A phenylalanine on a helix of the target sits at the center of this binding site, with aliphatic side chains beside it and polar ones toward the edges. The target is a response regulator transcription factor from Parasutterella, possibly a single domain of it, and the binder is a 67-residue minibinder. Every structure and binding outcome here is computed, not measured.

Target sequence: MEALVRIVDDEETVRNSEIFIFKLAGIPAAAYSSAEEFLAKDDLTVPGCIILDLRMLEMSGLQLQRCLLEKGSDLPIIFLTGHGTVDAAVMALKNGAVDFLQKPAKPEKLLEVVKVHLQQNKELRLSKALIQEKINKLNGDRAACR

Starting binder: SRELFYLAYHFFKYYGDYLSEEQAEAIKELAKEPEVEGLSAKELVRYIRRYLRRKFGFDPPLFLPDQ

This is the structural model for those sequences.
Amino acid sequence: MEALVRIVDDEETVRNSEIFIFKLAGIPAAAYSSAEEFLAKDDLTVPGCIILDLRMLEMSGLQLQRCLLEKGSDLPIIFLTGHGTVDAAVMALKNGAVDFLQKPAKPEKLLEVVKVHLQQNKELRLSKALIQEKINKLNGDRAACR
Amino acid sequence: SRELFYLAYHFFKYYGDYLSEEQAEAIKELAKEPEVEGLSAKELVRYIRRYLRRKFGFDPPLFLPDQ
Repeated sequence: MEALVRIVDDEETVRNSEIFIFKLAGIPAAAYSSAEEFLAKDDLTVPGCIILDLRMLEMSGLQLQRCLLEKGSDLPIIFLTGHGTVDAAVMALKNGAVDFLQKPAKPEKLLEVVKVHLQQNKELRLSKALIQEKINKLNGDRAACR
Repeated sequence: SRELFYLAYHFFKYYGDYLSEEQAEAIKELAKEPEVEGLSAKELVRYIRRYLRRKFGFDPPLFLPDQ
């Protein structure tokens, strides 16, 4: 399954610029203008990662991070913000973010970070799927013995 | 495609900090050229950079991974 980069940022220029970067690299990406739009429209079952703006109206990036943890999402979160403070970065990383970058992130740096975490999520999802298949096979074998 | 060009325009505007308003407007007008429709993302970057250099003598300092 092809991995998907999700971009959640309320600035159109940022969203379109980042989408273009991923098109240059041949990486599928989808953009959302708010946390609410992301939650309503995205399919979290597609492996990948999330590039997340820290400060957004209504639901902030930290609030979205918490929401995704409560939903049991394993998608790695990379924060990208123009309003980064040391305190915000520490809180984001303590809550499980895999990285914290300042805007504008150089395209090569953004791609480097994203590629690592796309690969890691793909491997995690494959491992989970193999474990589930073994569980299903064991249950099926017991049924067949009856 | 025009959608891909629109993304490229925002990329240049966001990462090309030295673009004047005249240069930005000229790039927007470039989207009307028929040869733009068939270009890939990499080809669009080369096309726009070549255009800026030819028309304005300007090559924006973009840091791309595989250029």

That phenylalanine is target F20. Binder helix 1 surrounds it with L4, L7, A8 and F11, while helix 3 brings A41 and V45 against it. Farther along helix 1, H10, Y14 and Y15 cover a stretch from target T13 to target P107. Below, residues belong to the binder unless marked as the target's, and the starting design is the first running best.

## Step 1: Y6H, K42F

With the running best as the baseline, Y6H with K42F sharply lowers predicted affinity. Before the change, Y6 in helix 1 hydrogen-bonds to target E12, and K42 in helix 3 rests against target L24. The variant has no reliable placement on the target, so its contacts cannot be read. A rigid ring may fit poorly where a flexible lysine lies, but the two replacements cannot be separated.

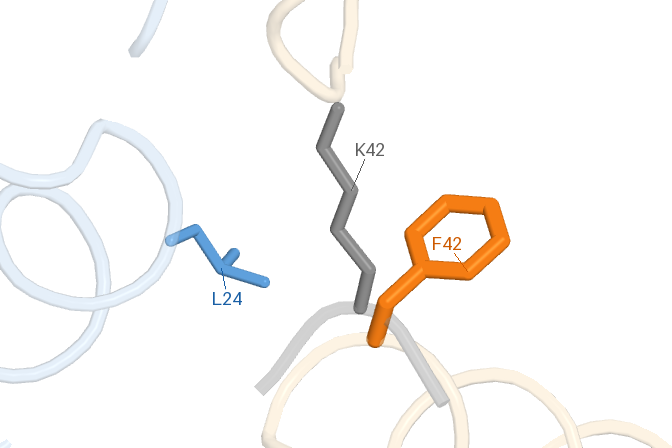
K42F beside target L24, with the old side chain in gray, the new one in orange and target residues in blue. In every panel, a dashed line is a polar contact in that particular model; the discussion ignores those that don't recur across predictions.

## Step 2: A8L, F63I

Computationally, the binder carrying A8L and F63I binds far less favorably than the running best. A8 lies directly against target F20, while F63, in a loop, only grazes target P107 and E108. No dependable complex emerges. Alanine leaves room for the target's ring, and leucine plausibly takes that room away, though losing the loop aromatic may also count.

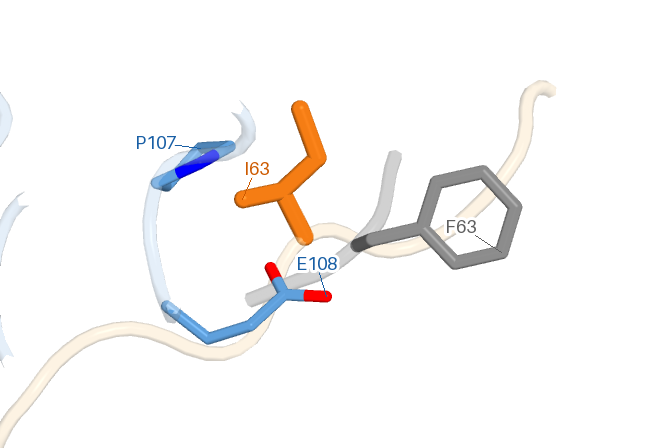
F63I near target P107 and E108, with the variant overlaid on the earlier pose.

## Step 3: L4D, A8I

Predicted affinity for the L4D, A8I variant goes down steeply. L4 normally covers target F20 and K23, and the variant's binding mode is unresolved. Aspartate could in principle pair with the lysine, but it offers little nonpolar surface to the ring. Isoleucine, meanwhile, adds branched bulk at position 8. Either could upset the fit around target F20.

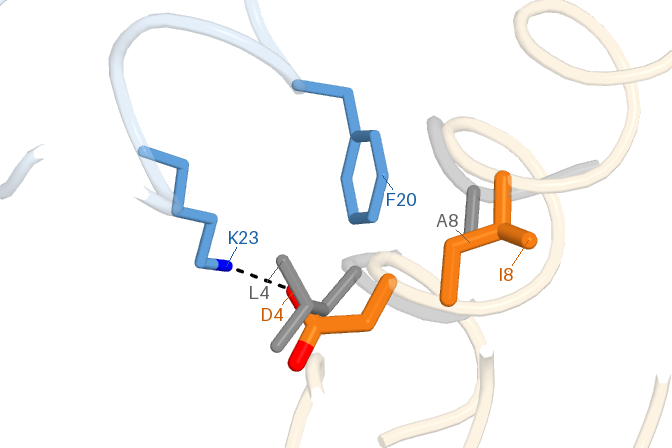
L4D and A8I with target F20 and K23.

## Step 4: L7F, A8V

Relative to the running best, L7F with A8V makes a much poorer binder in the prediction. L7 fits among target N16, I19, F20 and K23, and its neighbor A8 meets the same ring. Both replacements enlarge side chains already in contact, and the model cannot place the result with confidence. Crowding is a reasonable inference, even with a residue as modest as valine.

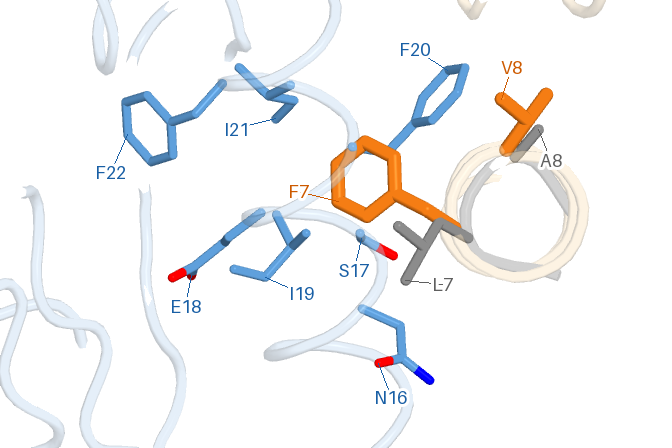
L7F and A8V beside target N16 through F22, superposed on the earlier pose.

## Step 5: K42R, V45A, F63L

When K42R, V45A and F63L are modeled together, the complex is strongly destabilized. K42 and V45 share target L24, V45 also reaches target F20, and F63 skims target P107 and E108. The variant finds no convincing position. Arginine keeps the charge, but alanine and leucine both give up nonpolar surface, which may leave the interface underfilled.

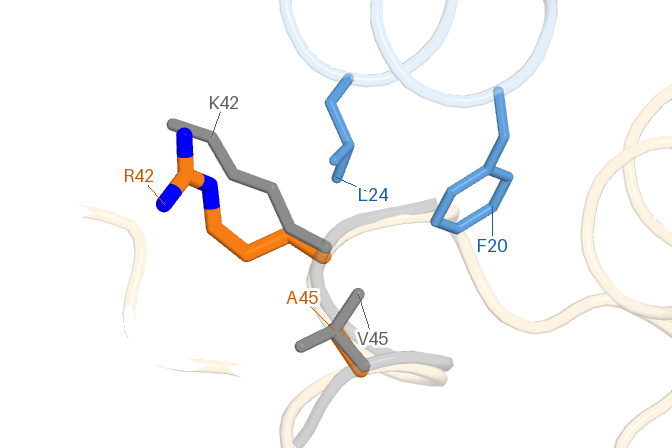
K42R and V45A with target F20 and L24, the variant aligned to the earlier pose.

## Step 6: Y15L, K42I

Against the running best, Y15L with K42I is predicted to leave a far poorer binder. Y15, in helix 1, touches target S17, I21, P104 and P107 and hydrogen-bonds to the backbone of target A105. Leucine has neither its reach nor its hydroxyl, while isoleucine puts a branched side chain by target L24. With the new pose uncertain, loss of the tyrosine anchor is only a likely explanation.

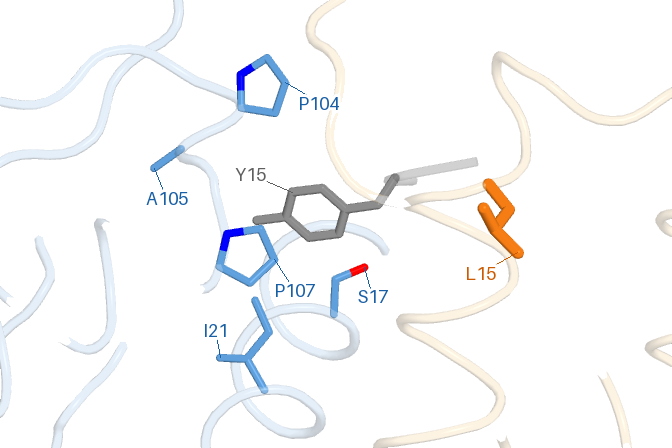
Y15L among target S17, I21, P104, A105 and P107, overlaid on the earlier pose.

## Step 7: Y6S, F11Y

Y6S with F11Y keeps predicted affinity at about the baseline. The short serine loses the hydrogen bond to target E12, and H10 loses its bond to target T13. Y11 stays against target F20 and I21 but trades target P107 for L24, and F63 settles onto that proline. Gains and losses may cancel. The starting design remains the running best.

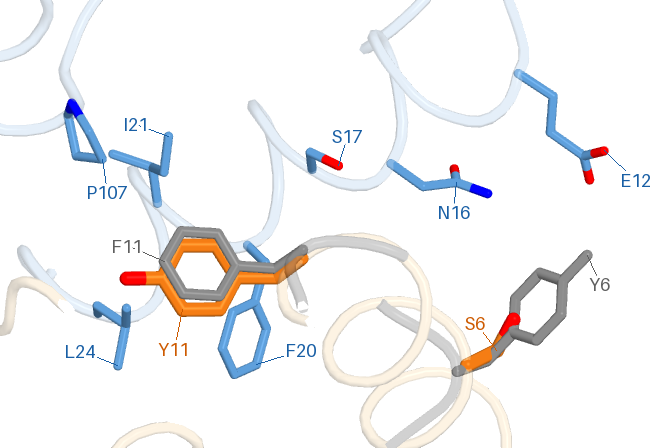
F11Y and Y6S with target E12, N16, S17, F20, I21, L24 and P107.

## Step 8: L4I, F11W

The binder carrying L4I and F11W is computed to bind much less favorably than the running best. F11 occupies the space among target F20, I21 and P107, and L4 flanks target F20 and K23. No trustworthy arrangement is found for the variant. Tryptophan's fused rings may be too broad for a space that accepts phenylalanine or tyrosine, though isoleucine's different branching could contribute.

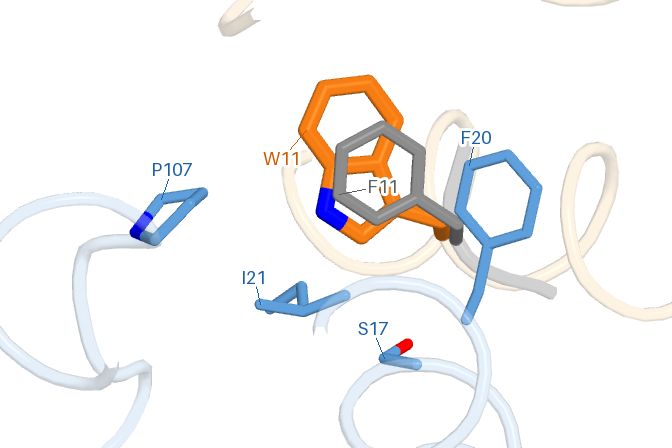
F11W with target S17, F20, I21 and P107.

## Step 9: L7F, F11W

Predicted affinity for the L7F, F11W variant falls a long way. Positions 7 and 11 are a helical turn apart, and both original residues touch target F20. Enlarging them leaves the docking undetermined. Each replacement has already appeared in another large loss, which suggests that extra aromatic bulk does not suit this spot.

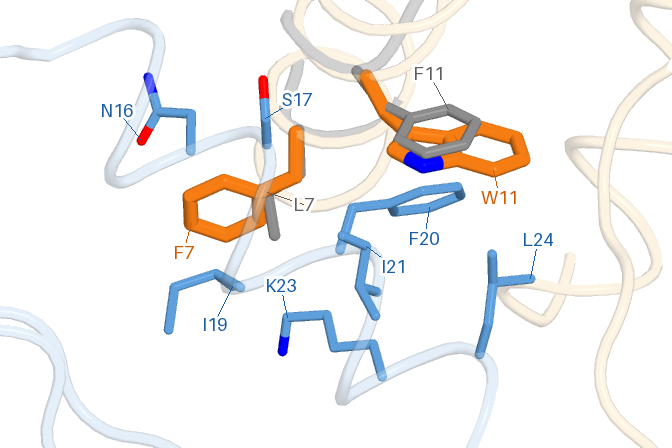
F11W and L7F with target N16, S17, I19, F20, I21, K23 and L24.

## Step 10: F11Y, Y47F

Relative to the running best, F11Y with Y47F makes a better predicted binder. As in step 7, Y11 contacts target F20, I21 and L24, and F63 takes over target P107. This time the hydrogen bonds from Y6 and H10 survive. Position 47, in helix 3, has no regular contact with the target as either residue, so any effect there is probably indirect. The credit belongs to the pair, and both are carried forward in the new running best.

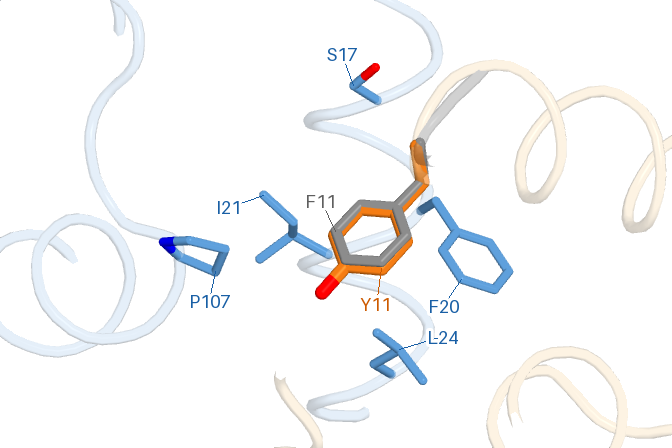
F11Y with target S17, F20, I21, L24 and P107.

## Step 11: Y11I, A41W

Modeling Y11I with A41W greatly destabilizes the complex. Y11 spans target F20, I21 and L24, while little A41 in helix 3 sits close to target F20, K23 and L24. The variant cannot be positioned reliably. Isoleucine probably falls short of the surface a ring covers, and tryptophan at position 41 could prop the helix away from the target.

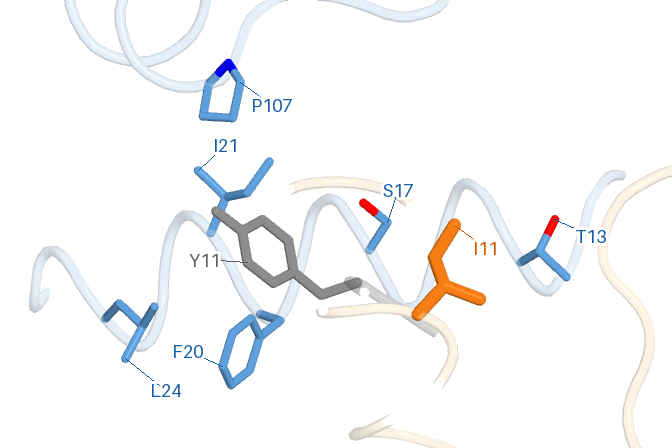
Y11I with target T13, S17, F20, I21, L24 and P107.

## Step 12: L7Y, A8L, V45I

Against the running best, L7Y, A8L and V45I are predicted to leave a much weaker binder. All three original residues touch target F20, all three grow, and no clear binding mode remains. Every larger residue tried at position 8 has now accompanied a large loss, as has every ring at position 7. The surroundings of target F20 appear to have little spare volume.

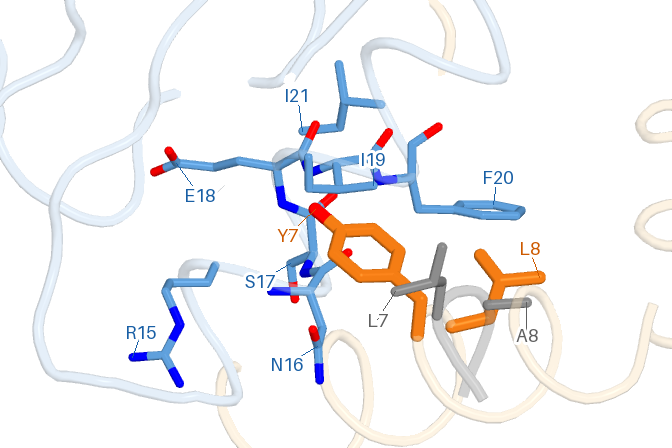
L7Y and A8L beside target R15 through I21, superposed on the earlier pose.

## Step 13: Y11L, A41W, K42W

With the running best as the baseline, Y11L, A41W and K42W severely lower predicted affinity. All three original side chains meet target L24, and the variant's placement is unreliable. It removes the ring at position 11 and puts adjacent tryptophans on the contact face of helix 3. Added hydrophobic surface is unlikely to help if it keeps the partners from closing together.

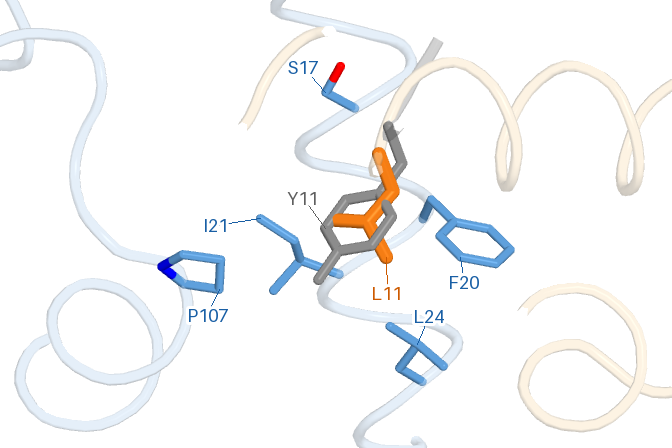
Y11L with target S17, F20, I21, L24 and P107, aligned to the earlier pose.

## Step 14: F5L, F63L

Computationally, the binder carrying F5L and F63L binds less favorably than the running best. F63 now lies across target P107, E108 and L111, whereas L63 reaches only the proline. Position 5, in helix 1, makes no lasting target contact before or after. The reduced coverage from the loop offers a plausible explanation, although F5L could act through the binder's own fold.

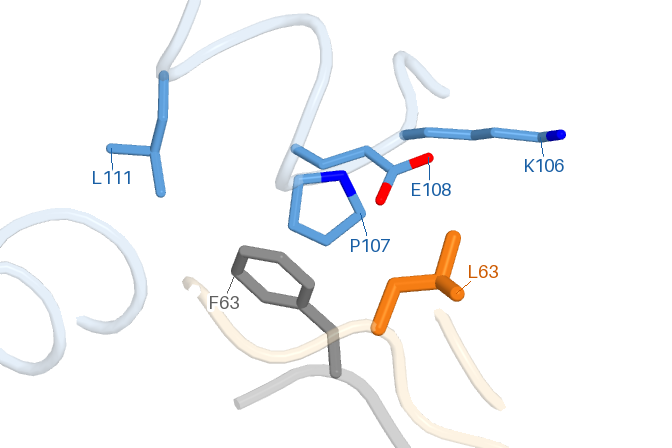
F63L with target K106, P107, E108 and L111.

## Step 15: Y11F, G16A

Predicted affinity for the Y11F, G16A variant goes down. Restoring phenylalanine keeps target F20 and I21 covered but gives up the contact with target L24. Neither glycine nor alanine at loop position 16 engages the target, though alanine may restrict the turn after helix 1. The result agrees with a preference for tyrosine at position 11 without isolating it.

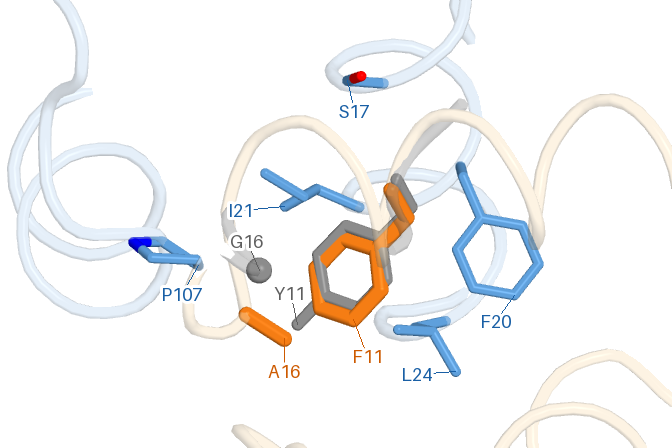
Y11F and G16A with target S17, F20, I21, L24 and P107.

## Step 16: F5V, L7Q, P61D

Relative to the running best, F5V, L7Q and P61D yield a better binder in the model. Q7 keeps leucine's contacts with target N16, I19 and F20 and now hydrogen-bonds to target K23. Glutamine seems suited to this partly polar spot, with a slim stem for the nonpolar neighbors and an amide for the lysine. Y6 also settles against target E12 and N16, while L4 lets go of target K23.

Position 5 and loop position 61 remain out of steady contact, but their share in the gain is unknown. All three replacements enter the running best.

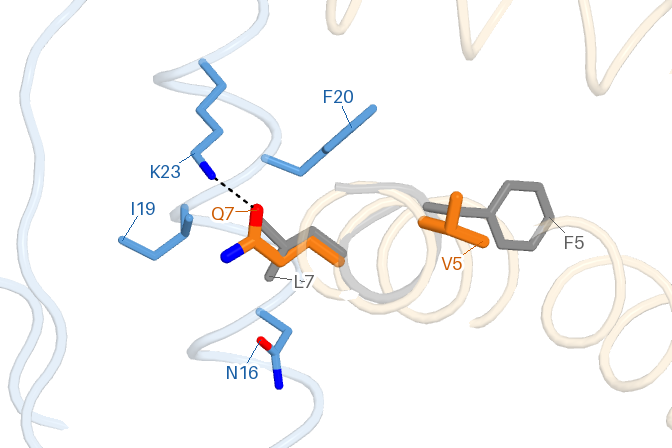
L7Q and F5V with target N16, I19, F20 and K23.

## Step 17: V45E, L64A

When V45E and L64A are modeled, the complex is heavily destabilized. V45 touches target F20, and L64 in the loop touches target L24. The variant has no well-defined pose. Glutamate would bring a negative charge up to a nonpolar ring, which is likely costly, and alanine trims the loop's hydrophobic surface at the same time.

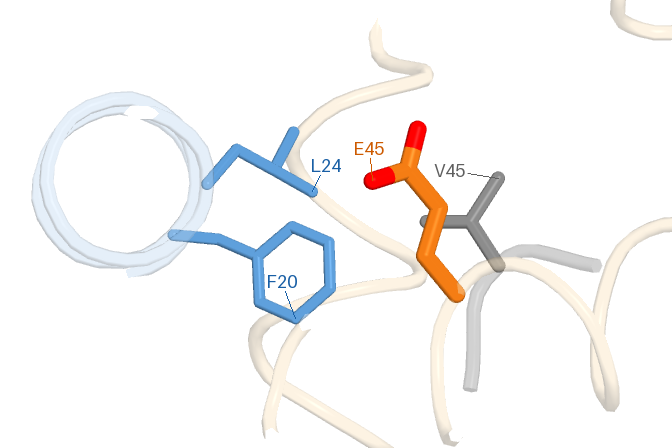
V45E with target F20 and L24, overlaid on the earlier pose.

## Step 18: L62V, F63Y

Against the running best, L62V with F63Y is predicted to leave a better binder. Y63 covers target P107, E108 and L111 just as phenylalanine does, and loop position 62 has no consistent target contact either way. L64 loses target L24, and P65 loses target A25. The contacts do not explain the gain, though they show that the aromatic coverage is preserved. Both replacements are carried forward.

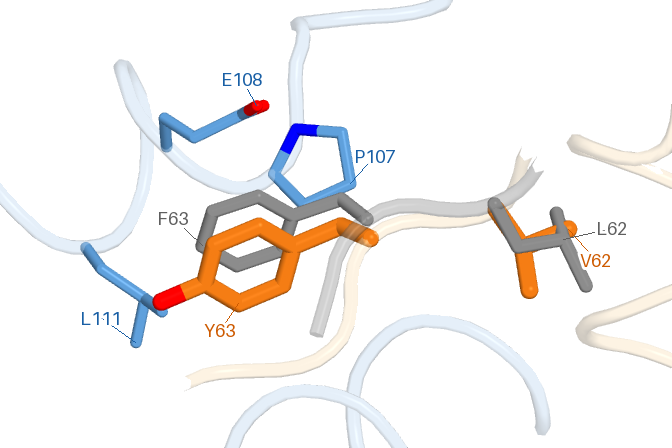
F63Y and L62V with target P107, E108 and L111.

## Step 19: Y6N, K32D

Y6N with K32D leaves predicted affinity roughly at baseline. Y6 hydrogen-bonds to target E12 and rests on target E12 and N16, which the shorter asparagine merely brushes. Position 32, in helix 2, does not engage the target with either charge. Together with step 7, this suggests that the contacts at position 6 can be given up at little net cost. The running best is unchanged.

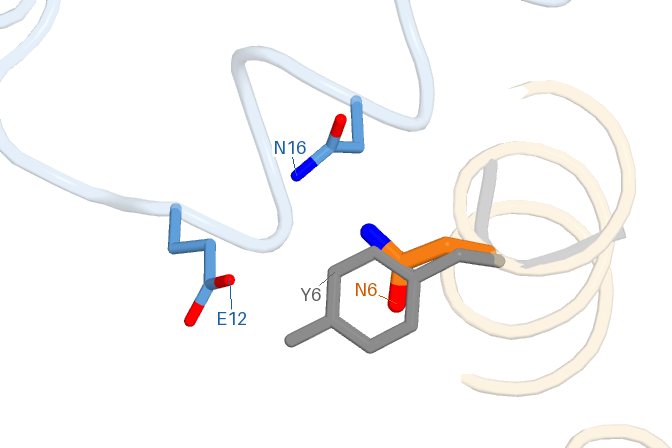
Y6N with target E12 and N16.

## What the target wants

The best design overall comes from step 18 and carries F5V, L7Q, F11Y, Y47F, P61D, L62V and F63Y. It is predicted to bind far better than the start, with a confidently modeled interface.

Final binder: SRELVYQAYHYFKYYGDYLSEEQAEAIKELAKEPEVEGLSAKELVRFIRRYLRRKFGFDPDVYLPDQ

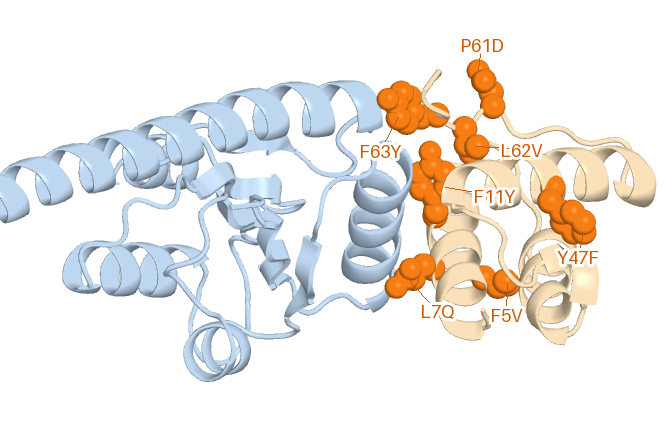
The whole final complex, with the target in pale blue, the binder in pale orange and side chains that differ from the start as orange spheres.

The predictions favor a close fit around target F20 and L24: leucine at binder position 4, alanines at 8 and 41, and valine at 45, with K42 and P65 lying against target L24. Position 7 favors a slender side chain, with glutamine also able to hydrogen-bond to target K23. Position 11 favors a single aromatic ring, preferably tyrosine, spanning target F20, I21 and L24.

Beyond this center, the favored designs keep H10 hydrogen-bonded to target T13 and S17, Y14 against target T13, S17 and P104, and Y15 bonded to the backbone of target A105. H10 and Y14 are never varied, so their support comes from contacts alone. An aromatic residue at position 63 covers target P107, E108 and L111, while position 6 appears more forgiving.

The predictions disfavor added bulk at positions 8 and 41, rings at 7, tryptophan at 11, and aliphatic substitutes for the rings at 11, 15 and 63. They also disfavor acidic residues beside target F20, and every change tried at 4, 42 and 45. Because each replacement comes with at least one other, these preferences are inferred from combinations and are firmest where a pattern recurs.